Our target is a winged helix-turn-helix transcriptional regulator from an unclassified Campylobacter.

Target sequence: MQINMNNVTCPLQIAANMINGKWKSIIIFQLSLGNSSLSKLQKDIIGISQKMLLEHLNQLRENGLVDKITYDGYPLKVEYFLTNRGKQMLKAIIIFQEIGIEVLKEKKLFNALNEKSLSYIRKSK

Starting nanobody, numbered sequentially along the chain: QVQLVQSGGGLVQAGGSLRLSCAASVRLDELRVMGWYRQAPGKQRELVADIKLSGSTDYADSGKGRFTISRDNAKNTVYLQMNRLKPEDTAVYYCHAAPVYPAEPDAWGQGTQVTVSS

Computed backbone of the complex, before any changes:
Amino acid sequence: MQINMNNVTCPLQIAANMINGKWKSIIIFQLSLGNSSLSKLQKDIIGISQKMLLEHLNQLRENGLVDKITYDGYPLKVEYFLTNRGKQMLKAIIIFQEIGIEVLKEKKLFNALNEKSLSYIRKSK
Amino acid sequence: QVQLVQSGGGLVQAGGSLRLSCAASVRLDELRVMGWYRQAPGKQRELVADIKLSGSTDYADSGKGRFTISRDNAKNTVYLQMNRLKPEDTAVYYCHAAPVYPAEPDAWGQGTQVTVSS
């Protein structure tokens, strides 16, 4: 069997793709604050469409970072939460955030951070 | 939840040194920040130094250049080396840790007295 080098999978690329783009790391961070419904996530993440949020949640679930619980009853209730792998990824995201904060401080843009991004910083004081 | 056990501290002459230790009941990679605060009589508790998950450190101006925070991940322990101590460093020093997961509460050590005589 010949292995096509263009199909060789890099572990760094696999992990990076799990949180690529604008929204996936933000969704993971938001879920670290507590389990959440789709409507609450959309409300808490400014600027994300419902279509985009659902698409990203499905991708995060396929990669084992997020899962959901469906509660029977009326109305039907669904909550999303971080899996153990999602919690491991959160540690990496926190380091990314620490790097981003240092860059913003260097450029004197720190006060431009939104309130939700600052919640981790304020808890540390 | 997270428990912090402090050691070190005590009475020292001005110009002397002390090393504070703080052992956590969890791996340090479960904590997004760990460090020390201090409280002198009649004053508010203030940050002295901390170390982040990434290893990045911050120091209050009062101890900058004299104090060094470090960690030993194998021992789940963070250290504060305090050199060239001054009487104004006299305070109760509290170890602090904040978990990676915000829903889990912050942890505080029991406090240790540091007294610097002139």
């Amino acid at each position: 069997m010949q292995i096509n080098m263009n199909n060789v999978t890099c572990p760094l690329q696999i992990a990076a793709n799990m949180i690529n783009g604008k929204w996936k790391s933000i969704i993971i961070f938001q879920l670290s604050l507590g389990n959440s419904s789709l409507s609450k996530l959309q409300k808490d993440i400014i600027g994300i469409s419902q279509k985009m949020l659902l698409e990203h949640l499905n991708q995060l679930r396929e990669n084992g970072l997020v899962d959901k619980i469906t509660y029977d009853g009326y109305p039907l209730k669904v909550e999303y939460f971080l899996t153990n792998r999602g919690k491991q990824m959160l540690k990496a995201i926190i380091i990314f955030q620490e790097i981003g904060i240092e860059v913003l401080k260097e450029k004197k843009l720190f006060n431009a951070l939104n309130e939700k991004s600052l919640s981790y910083i304020r808890k540390s004081k | 939840q997270v428990q912090l056990v402090q050691s070190g501290g005590g009475l020292v002459q001005a110009g002397g040194s002390l090393r504070l230790s703080c052992a956590a009941s969890v791996r340090l990679d479960e904590l997004r920040v760990m460090g020390w605060y201090r409280q002198a009589p009649g004053k508010q508790r203030e940050l002295v130094a901390d170390i982040k998950l990434s290893g990045s450190t911050d120091y209050a101006d009062s101890g900058k250049g004299r104090f060094t925070i470090s960690r030993d991940n194998a021992k789940n322990t963070v250290y504060l080396q305090m050199n060239r101590l001054k009487p104004e460093d006299t305070a109760v020093y509290y170890c602090h840790a904040a978990p990676v997961y915000p829903a889990e509460p912050d942890a505080w050590g029991q406090g240790t007295q540091v007294t610097v005589s002139s």

Every structure and binding effect here was predicted by computation, not measured in a laboratory.

## Round 1: K52F/A98V

We began with the starting nanobody as the template, the best design so far. Its Lys52, in CDR2, rested against target Glu98, while its Ala98, in CDR3, had no lasting partner. Put simply, K52F/A98V was predicted to make this binder stick about as tightly as before.

Phe52 reached target Glu98 and Ile121, Val98 met target Lys123, and binder Asp50 and Asp106 formed salt bridges with target Arg122 and Lys123, respectively. These additions brought no clear benefit, and the template stayed.

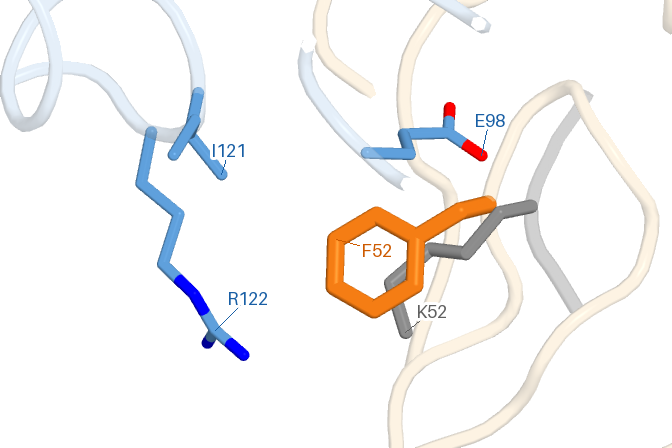
K52F beside target Glu98, Ile121 and Arg122, with the old side chain gray, the new one orange and target residues blue. Each close-up shows one of several predicted models, with close polar atoms joined by dashes; some don't hold up in repeat predictions, and the text doesn't count them.

## Round 2: M34V/K52F

Here the same Lys52 swap accompanied one at Met34, a CDR1 residue without regular target contact. Following M34V/K52F, the modelled complex was about equally stable.

The pose shifted, Phe52 traded target Glu98 for Ile121, and Val34 remained uninvolved. Position 52 apparently did not require a positive charge. We kept the template.

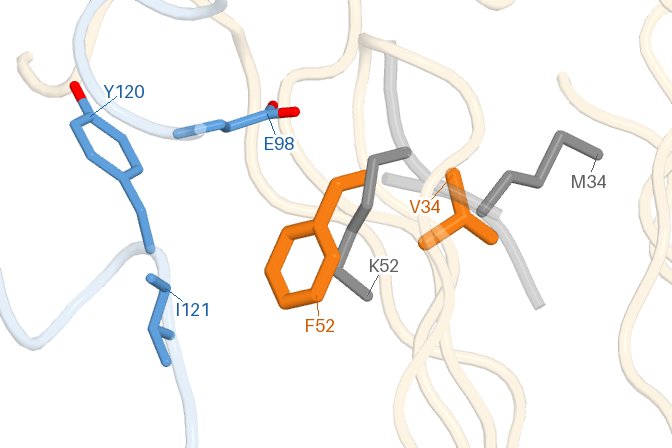
M34V/K52F with target Glu98, Tyr120 and Ile121.

## Round 3: L53F/S54D

In CDR2, Leu53 lay against Lys91, Ile94 and Ile95 of a target helix. Binder Ser54 touched that Ile95 and hydrogen-bonded to target Glu98, including through the backbone. Against the template, L53F/S54D was predicted to give a far poorer binder.

The variant could not be placed reliably on the target. Aspartate might have repelled Glu98, or phenylalanine might have crowded the helix.

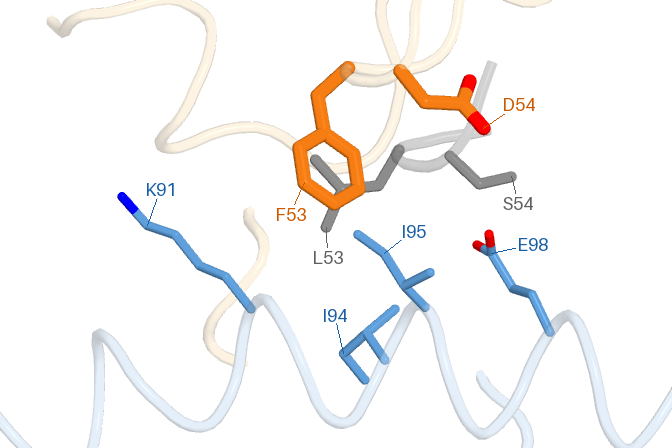
L53F/S54D with target Lys91, Ile94, Ile95 and Glu98.

## Round 4: P102L/P105E

Next came the CDR3 prolines: Pro102 touched target Ser32 and Leu33, while Pro105 had no consistent contact. One would expect the P102L/P105E variant to bind far more tightly than the template.

Leu102 nestled against target Phe29 and Leu33, and both it and binder Ala103 formed backbone-to-backbone hydrogen bonds with target Ser32. Binder Tyr101 gained target Leu82, Glu105 grazed target Lys125, and binder Ser54 lost its backbone bond to target Glu98. Leucine offers a hydrophobic side chain and the backbone NH that proline lacks, a plausible explanation, though either swap could have helped reshape the loop. This became the template.

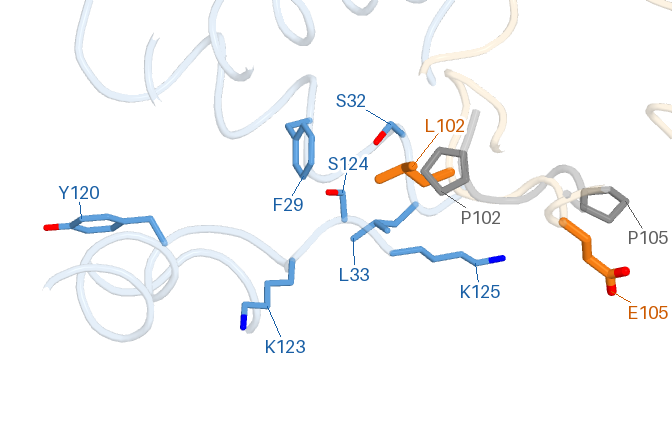
P102L/P105E with target Phe29, Ser32, Leu33 and Lys125.

## Round 5: Y101F/A103Y

Within CDR3, Tyr101 now touched target Ser32, Leu82 and Lys87, and Ala103 held its backbone bond to that Ser32. The Y101F/A103Y variant's affinity was estimated to be far below the template's.

Phe101 contacted target Lys87 and Leu90, losing Ser32 and Leu82. Tyr103 kept the backbone bond and added target Leu33, and binder Ser54 recovered its backbone bond. The missing hydroxyl at 101 or the bulk at 103 may have unsettled the loop.

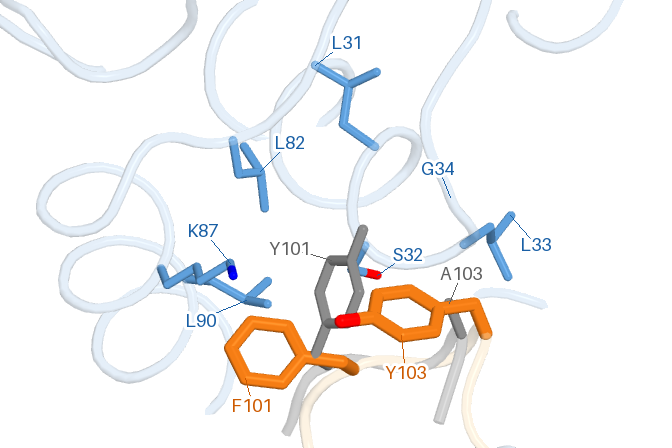
Y101F/A103Y with target Ser32, Leu33, Leu82, Lys87 and Leu90.

## Round 6: Y101F/A103L

The same two residues beside target Ser32 changed again, this time with leucine at 103. For predicted binding, Y101F/A103L was very harmful.

Phe101 retained target Ser32 and Lys87 but lost Leu82. Leu103 kept the backbone bond and touched target Leu33, and binder Ser54's backbone bond returned. Both rounds removed the hydroxyl and enlarged position 103, so the causes remained entangled.

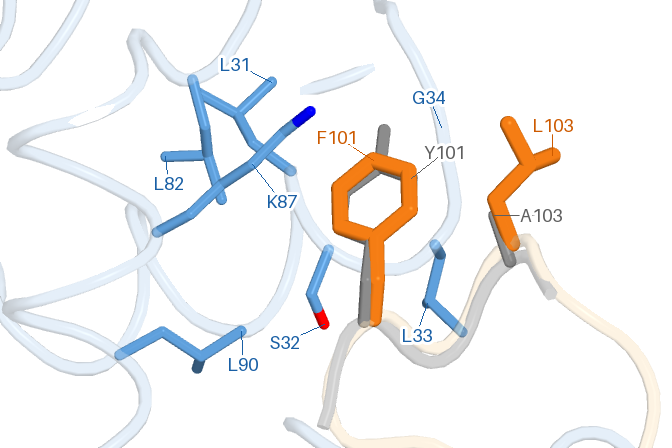
Y101F/A103L with target Ser32, Leu33, Leu82 and Lys87.

## Round 7: Y101S/L102H

This pair replaced Tyr101, spanning target Ser32, Leu82 and Lys87, and Leu102, which met target Phe29, Ser32 and Leu33. Put simply, Y101S/L102H made the binder stick far less tightly in the predictions.

Ser101 only brushed Ser32. His102 still met Phe29 and Leu33 but lost the backbone bond to Ser32. Losing that bond and the tyrosine ring probably outweighed binder Ser54's restored backbone bond.

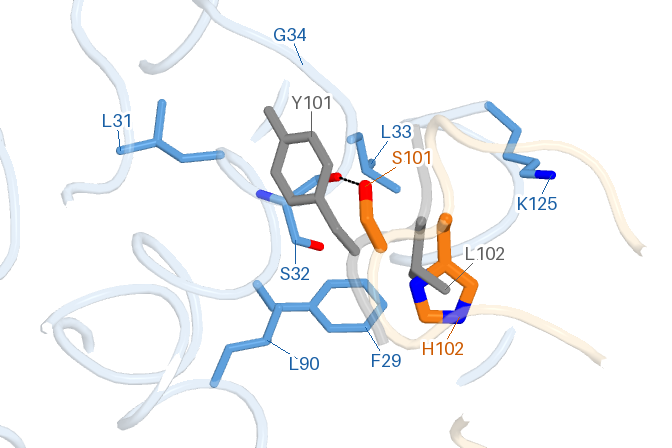
Y101S/L102H with target Phe29, Ser32 and Leu33.

## Round 8: R32K/A98V

The binder's Arg32, in CDR1, leaned on target Ile94, and its Ala98 still had no regular partner. Following R32K/A98V, the complex was computed to be more stable.

Lys32 kept Ile94 and added a hydrogen bond to the backbone of target Tyr120, while Val98 lightly touched target Lys123. The shorter lysine may have placed its charge better. A98V had brought no gain alongside K52F, but that was on another template, so the credit remained unassigned. We carried both swaps forward.

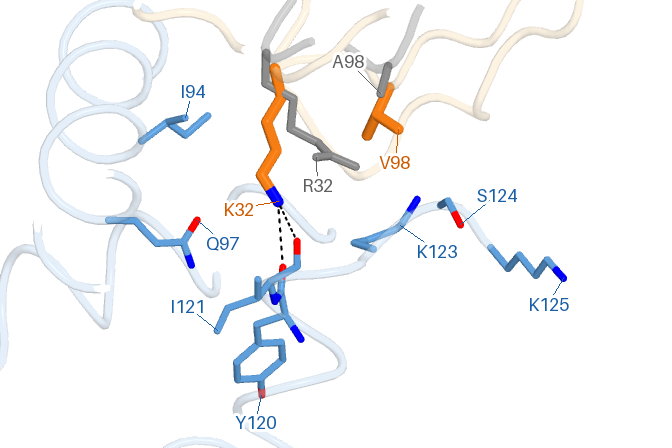
R32K/A98V with target Ile94, Tyr120 and Lys123.

## Round 9: A103I/D106L

On this template, Ala103 bonded to target Ser32 and touched Leu33, while Asp106, also in CDR3, skimmed target Lys123 and Lys125. Against the template, A103I/D106L was predicted to leave a much poorer binder.

Ile103 preserved the backbone bond but met target Gly34 instead of Leu33, and Leu106 lost the lysines. Branching at 103 may have strained the loop, or leucine may have suited those charged surroundings poorly.

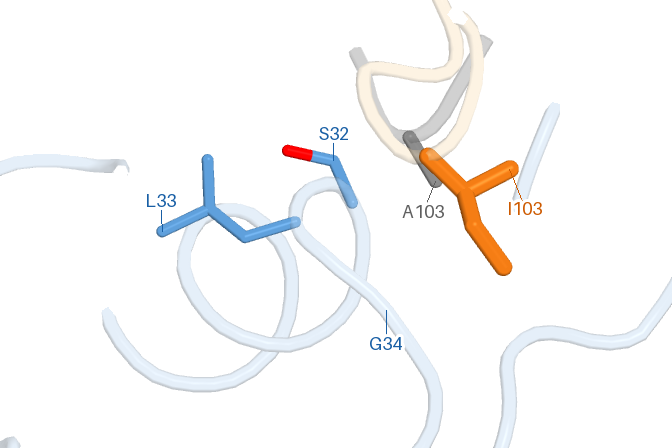
A103I with target Ser32, Leu33 and Gly34.

## Round 10: S54N/V100L

Binder Ser54 touched target Ile95 and hydrogen-bonded to Glu98, while Val100, in CDR3, sat against target Leu90, Lys91 and Ile94. One would expect S54N/V100L to bind far more weakly than the template.

Asn54 kept the Glu98 bonds and added one to target Glu102, but lost Ile95. Leu100 lost Leu90. The smaller originals probably fitted this helix more closely, which an extra hydrogen bond could not replace.

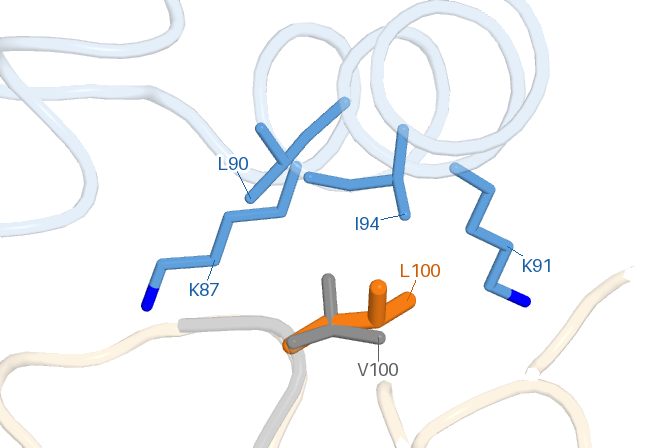
V100L with target Lys87, Leu90, Lys91 and Ile94.

## Round 11: L102K/D106S

Binder Leu102 now touched target Phe29, Leu33 and Lys123 besides bonding to Ser32, and binder Asp106 grazed target Lys123 and Lys125. The L102K/D106S variant's affinity was estimated to be lower than the template's.

Lys102 kept only the backbone bond, binder Ala103 lost its own, and Ser106 disengaged. A new salt bridge between binder Asp58 and target Lys105 did not compensate. A charged side chain likely suited the hydrophobic Phe29 and Leu33 patch poorly.

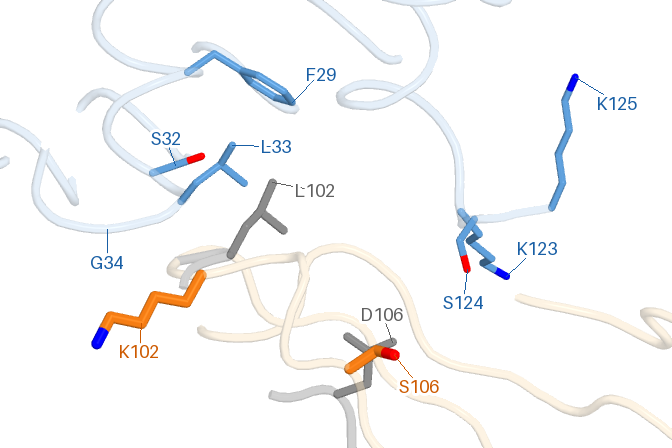
L102K/D106S with target Phe29, Ser32, Leu33, Lys123 and Lys125.

## Round 12: E104D/D106N

In CDR3, Glu104 had no stable partner, and Asp106 just reached target Lys123 and Lys125. For predicted binding, E104D/D106N was essentially inconsequential.

Neither new residue held a contact. Asp106's charge thus seemed dispensable, casting more suspicion on A103I and L102K in the earlier pairs. The template stayed.

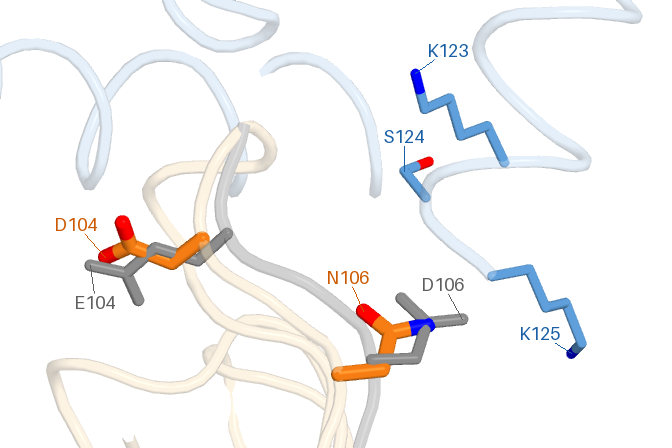
E104D/D106N with target Lys123, Ser124 and Lys125.

## Round 13: V100K/A103S

Binder Val100 rested on target Leu90, Lys91 and Ile94, and binder Ala103 adjoined target Ser32 and Leu33. Put simply, V100K/A103S was predicted to loosen the binder's grip greatly.

No dependable binding arrangement emerged. Lysine would put a positive charge among hydrophobic side chains and beside target Lys91, a likely problem, although serine's share was unknown.

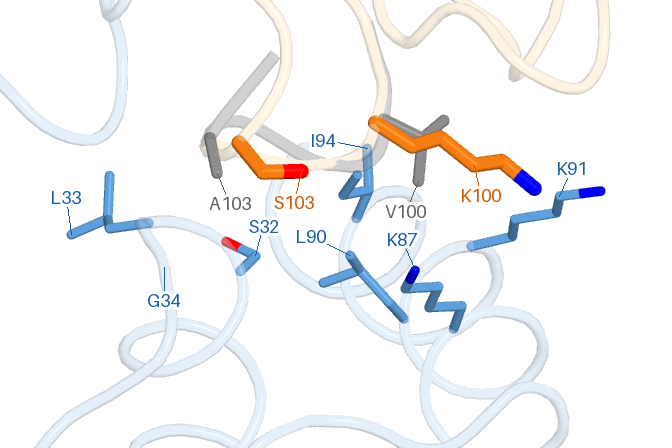
V100K/A103S laid onto the template's pose, with target Ser32, Leu33, Leu90, Lys91 and Ile94.

## Round 14: A103L/E104L

These swaps replaced Ala103, beside target Ser32 and Leu33, and its unengaged neighbour Glu104. Following A103L/E104L, the modelled complex was far less stable.

Leu103 kept its contacts and added target Gly34, Leu104 found no partner, and binder Asp29 gained a backbone hydrogen bond with target Lys91. The contacts did not explain the drop. Still, every replacement of Ala103 had fared badly, albeit always paired with another swap.

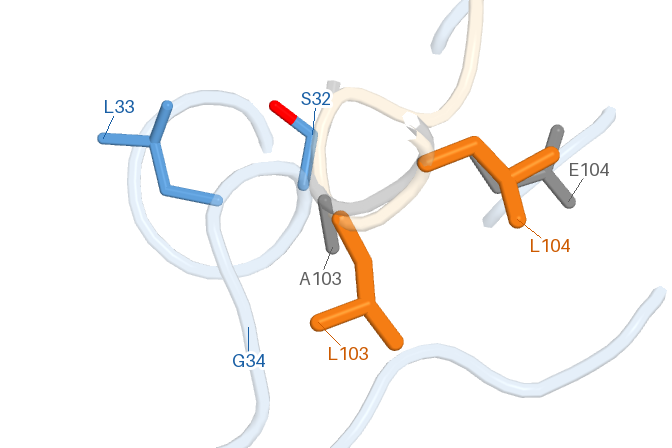
A103L/E104L with target Ser32, Leu33 and Gly34.

## Round 15: K52P/V98A

Binder Lys52 lay against target Glu98, and binder Val98 brushed target Lys123. Against the template, K52P/V98A was predicted to yield a poorer binder.

Pro52 still touched Glu98, but neighbouring Leu53 lost target Ile94, and Ala98 lost Lys123. Since phenylalanine had been tolerated at 52, proline's rigid backbone seemed a likelier cause than the lost charge, though removing the valine may also have mattered.

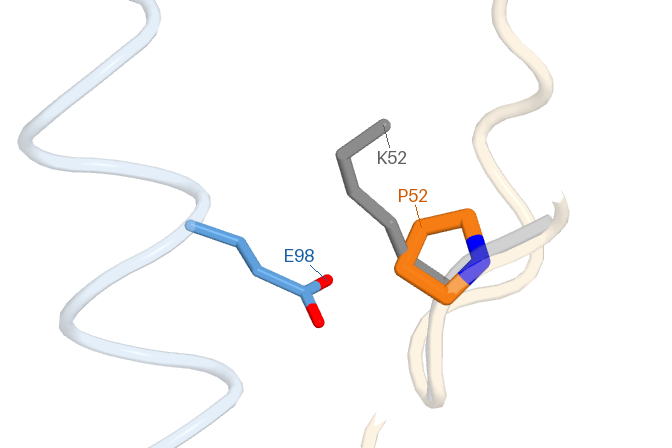
K52P with target Glu98.

## Round 16: S56R/L102W

Ser56, in CDR2, made glancing contact with target Glu98, while binder Leu102 engaged target Phe29, Ser32, Leu33 and Lys123. One would expect S56R/L102W to bind much more weakly than the template.

Arg56 formed a salt bridge with target Glu102. Trp102 kept Leu33 and the Ser32 bond but exchanged Phe29 and Lys123 for target Ser119 and Tyr120. Tryptophan may have been too large for leucine's niche, though arginine's effect was not isolated.

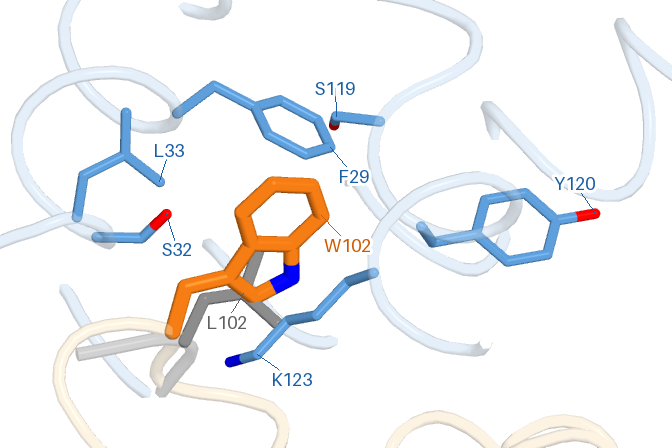
L102W with target Phe29, Ser32, Leu33, Ser119, Tyr120 and Lys123.

## What this target wants

The best design was the round 8 template, carrying R32K/A98V/P102L/P105E. It had a confidently modelled interface and was predicted to bind far better than the start.

Final sequence: QVQLVQSGGGLVQAGGSLRLSCAASVRLDELKVMGWYRQAPGKQRELVADIKLSGSTDYADSGKGRFTISRDNAKNTVYLQMNRLKPEDTAVYYCHAVPVYLAEEDAWGQGTQVTVSS

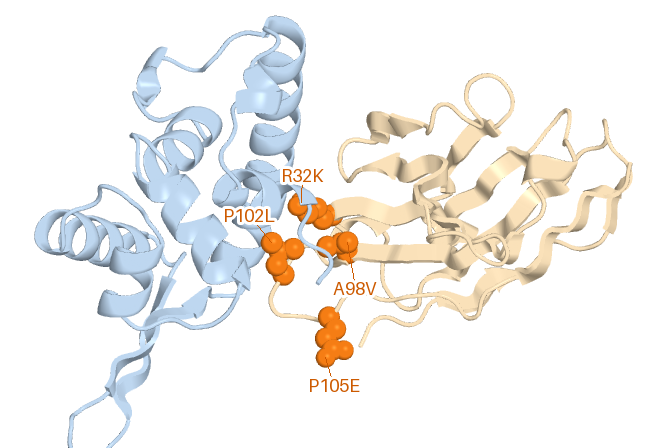
The whole final complex, with the target pale blue, the binder pale orange and side chains differing from the start as orange spheres.

The predictions favored a closely fitted CDR3: compact, hydrophobic Val100 against target Leu90, Lys91 and Ile94; Tyr101's ring and hydroxyl, with the residue reaching target Leu82 and Lys87; and Leu102 against target Phe29 and Leu33. Leu102 and small Ala103 both bonded to the backbone of target Ser32.

Elsewhere they favored binder Leu53 against target Ile94 and Ile95, small, polar Ser54 bonding to target Glu98, and Lys32 reaching target Tyr120's backbone. Binder Asp29 and Glu30 formed salt bridges with target Lys91, but were never varied. Binder positions 34, 52, 104 and 106 tolerated some substitutions.

With the caution that swaps always came in pairs, the predictions argued against extra bulk at binder positions 53, 54, 100 and 103, charge at 54, 100 or 102, tryptophan at 102, and proline at 52. They favored preserving the hydrophobic fit and backbone pairing over adding peripheral salt bridges.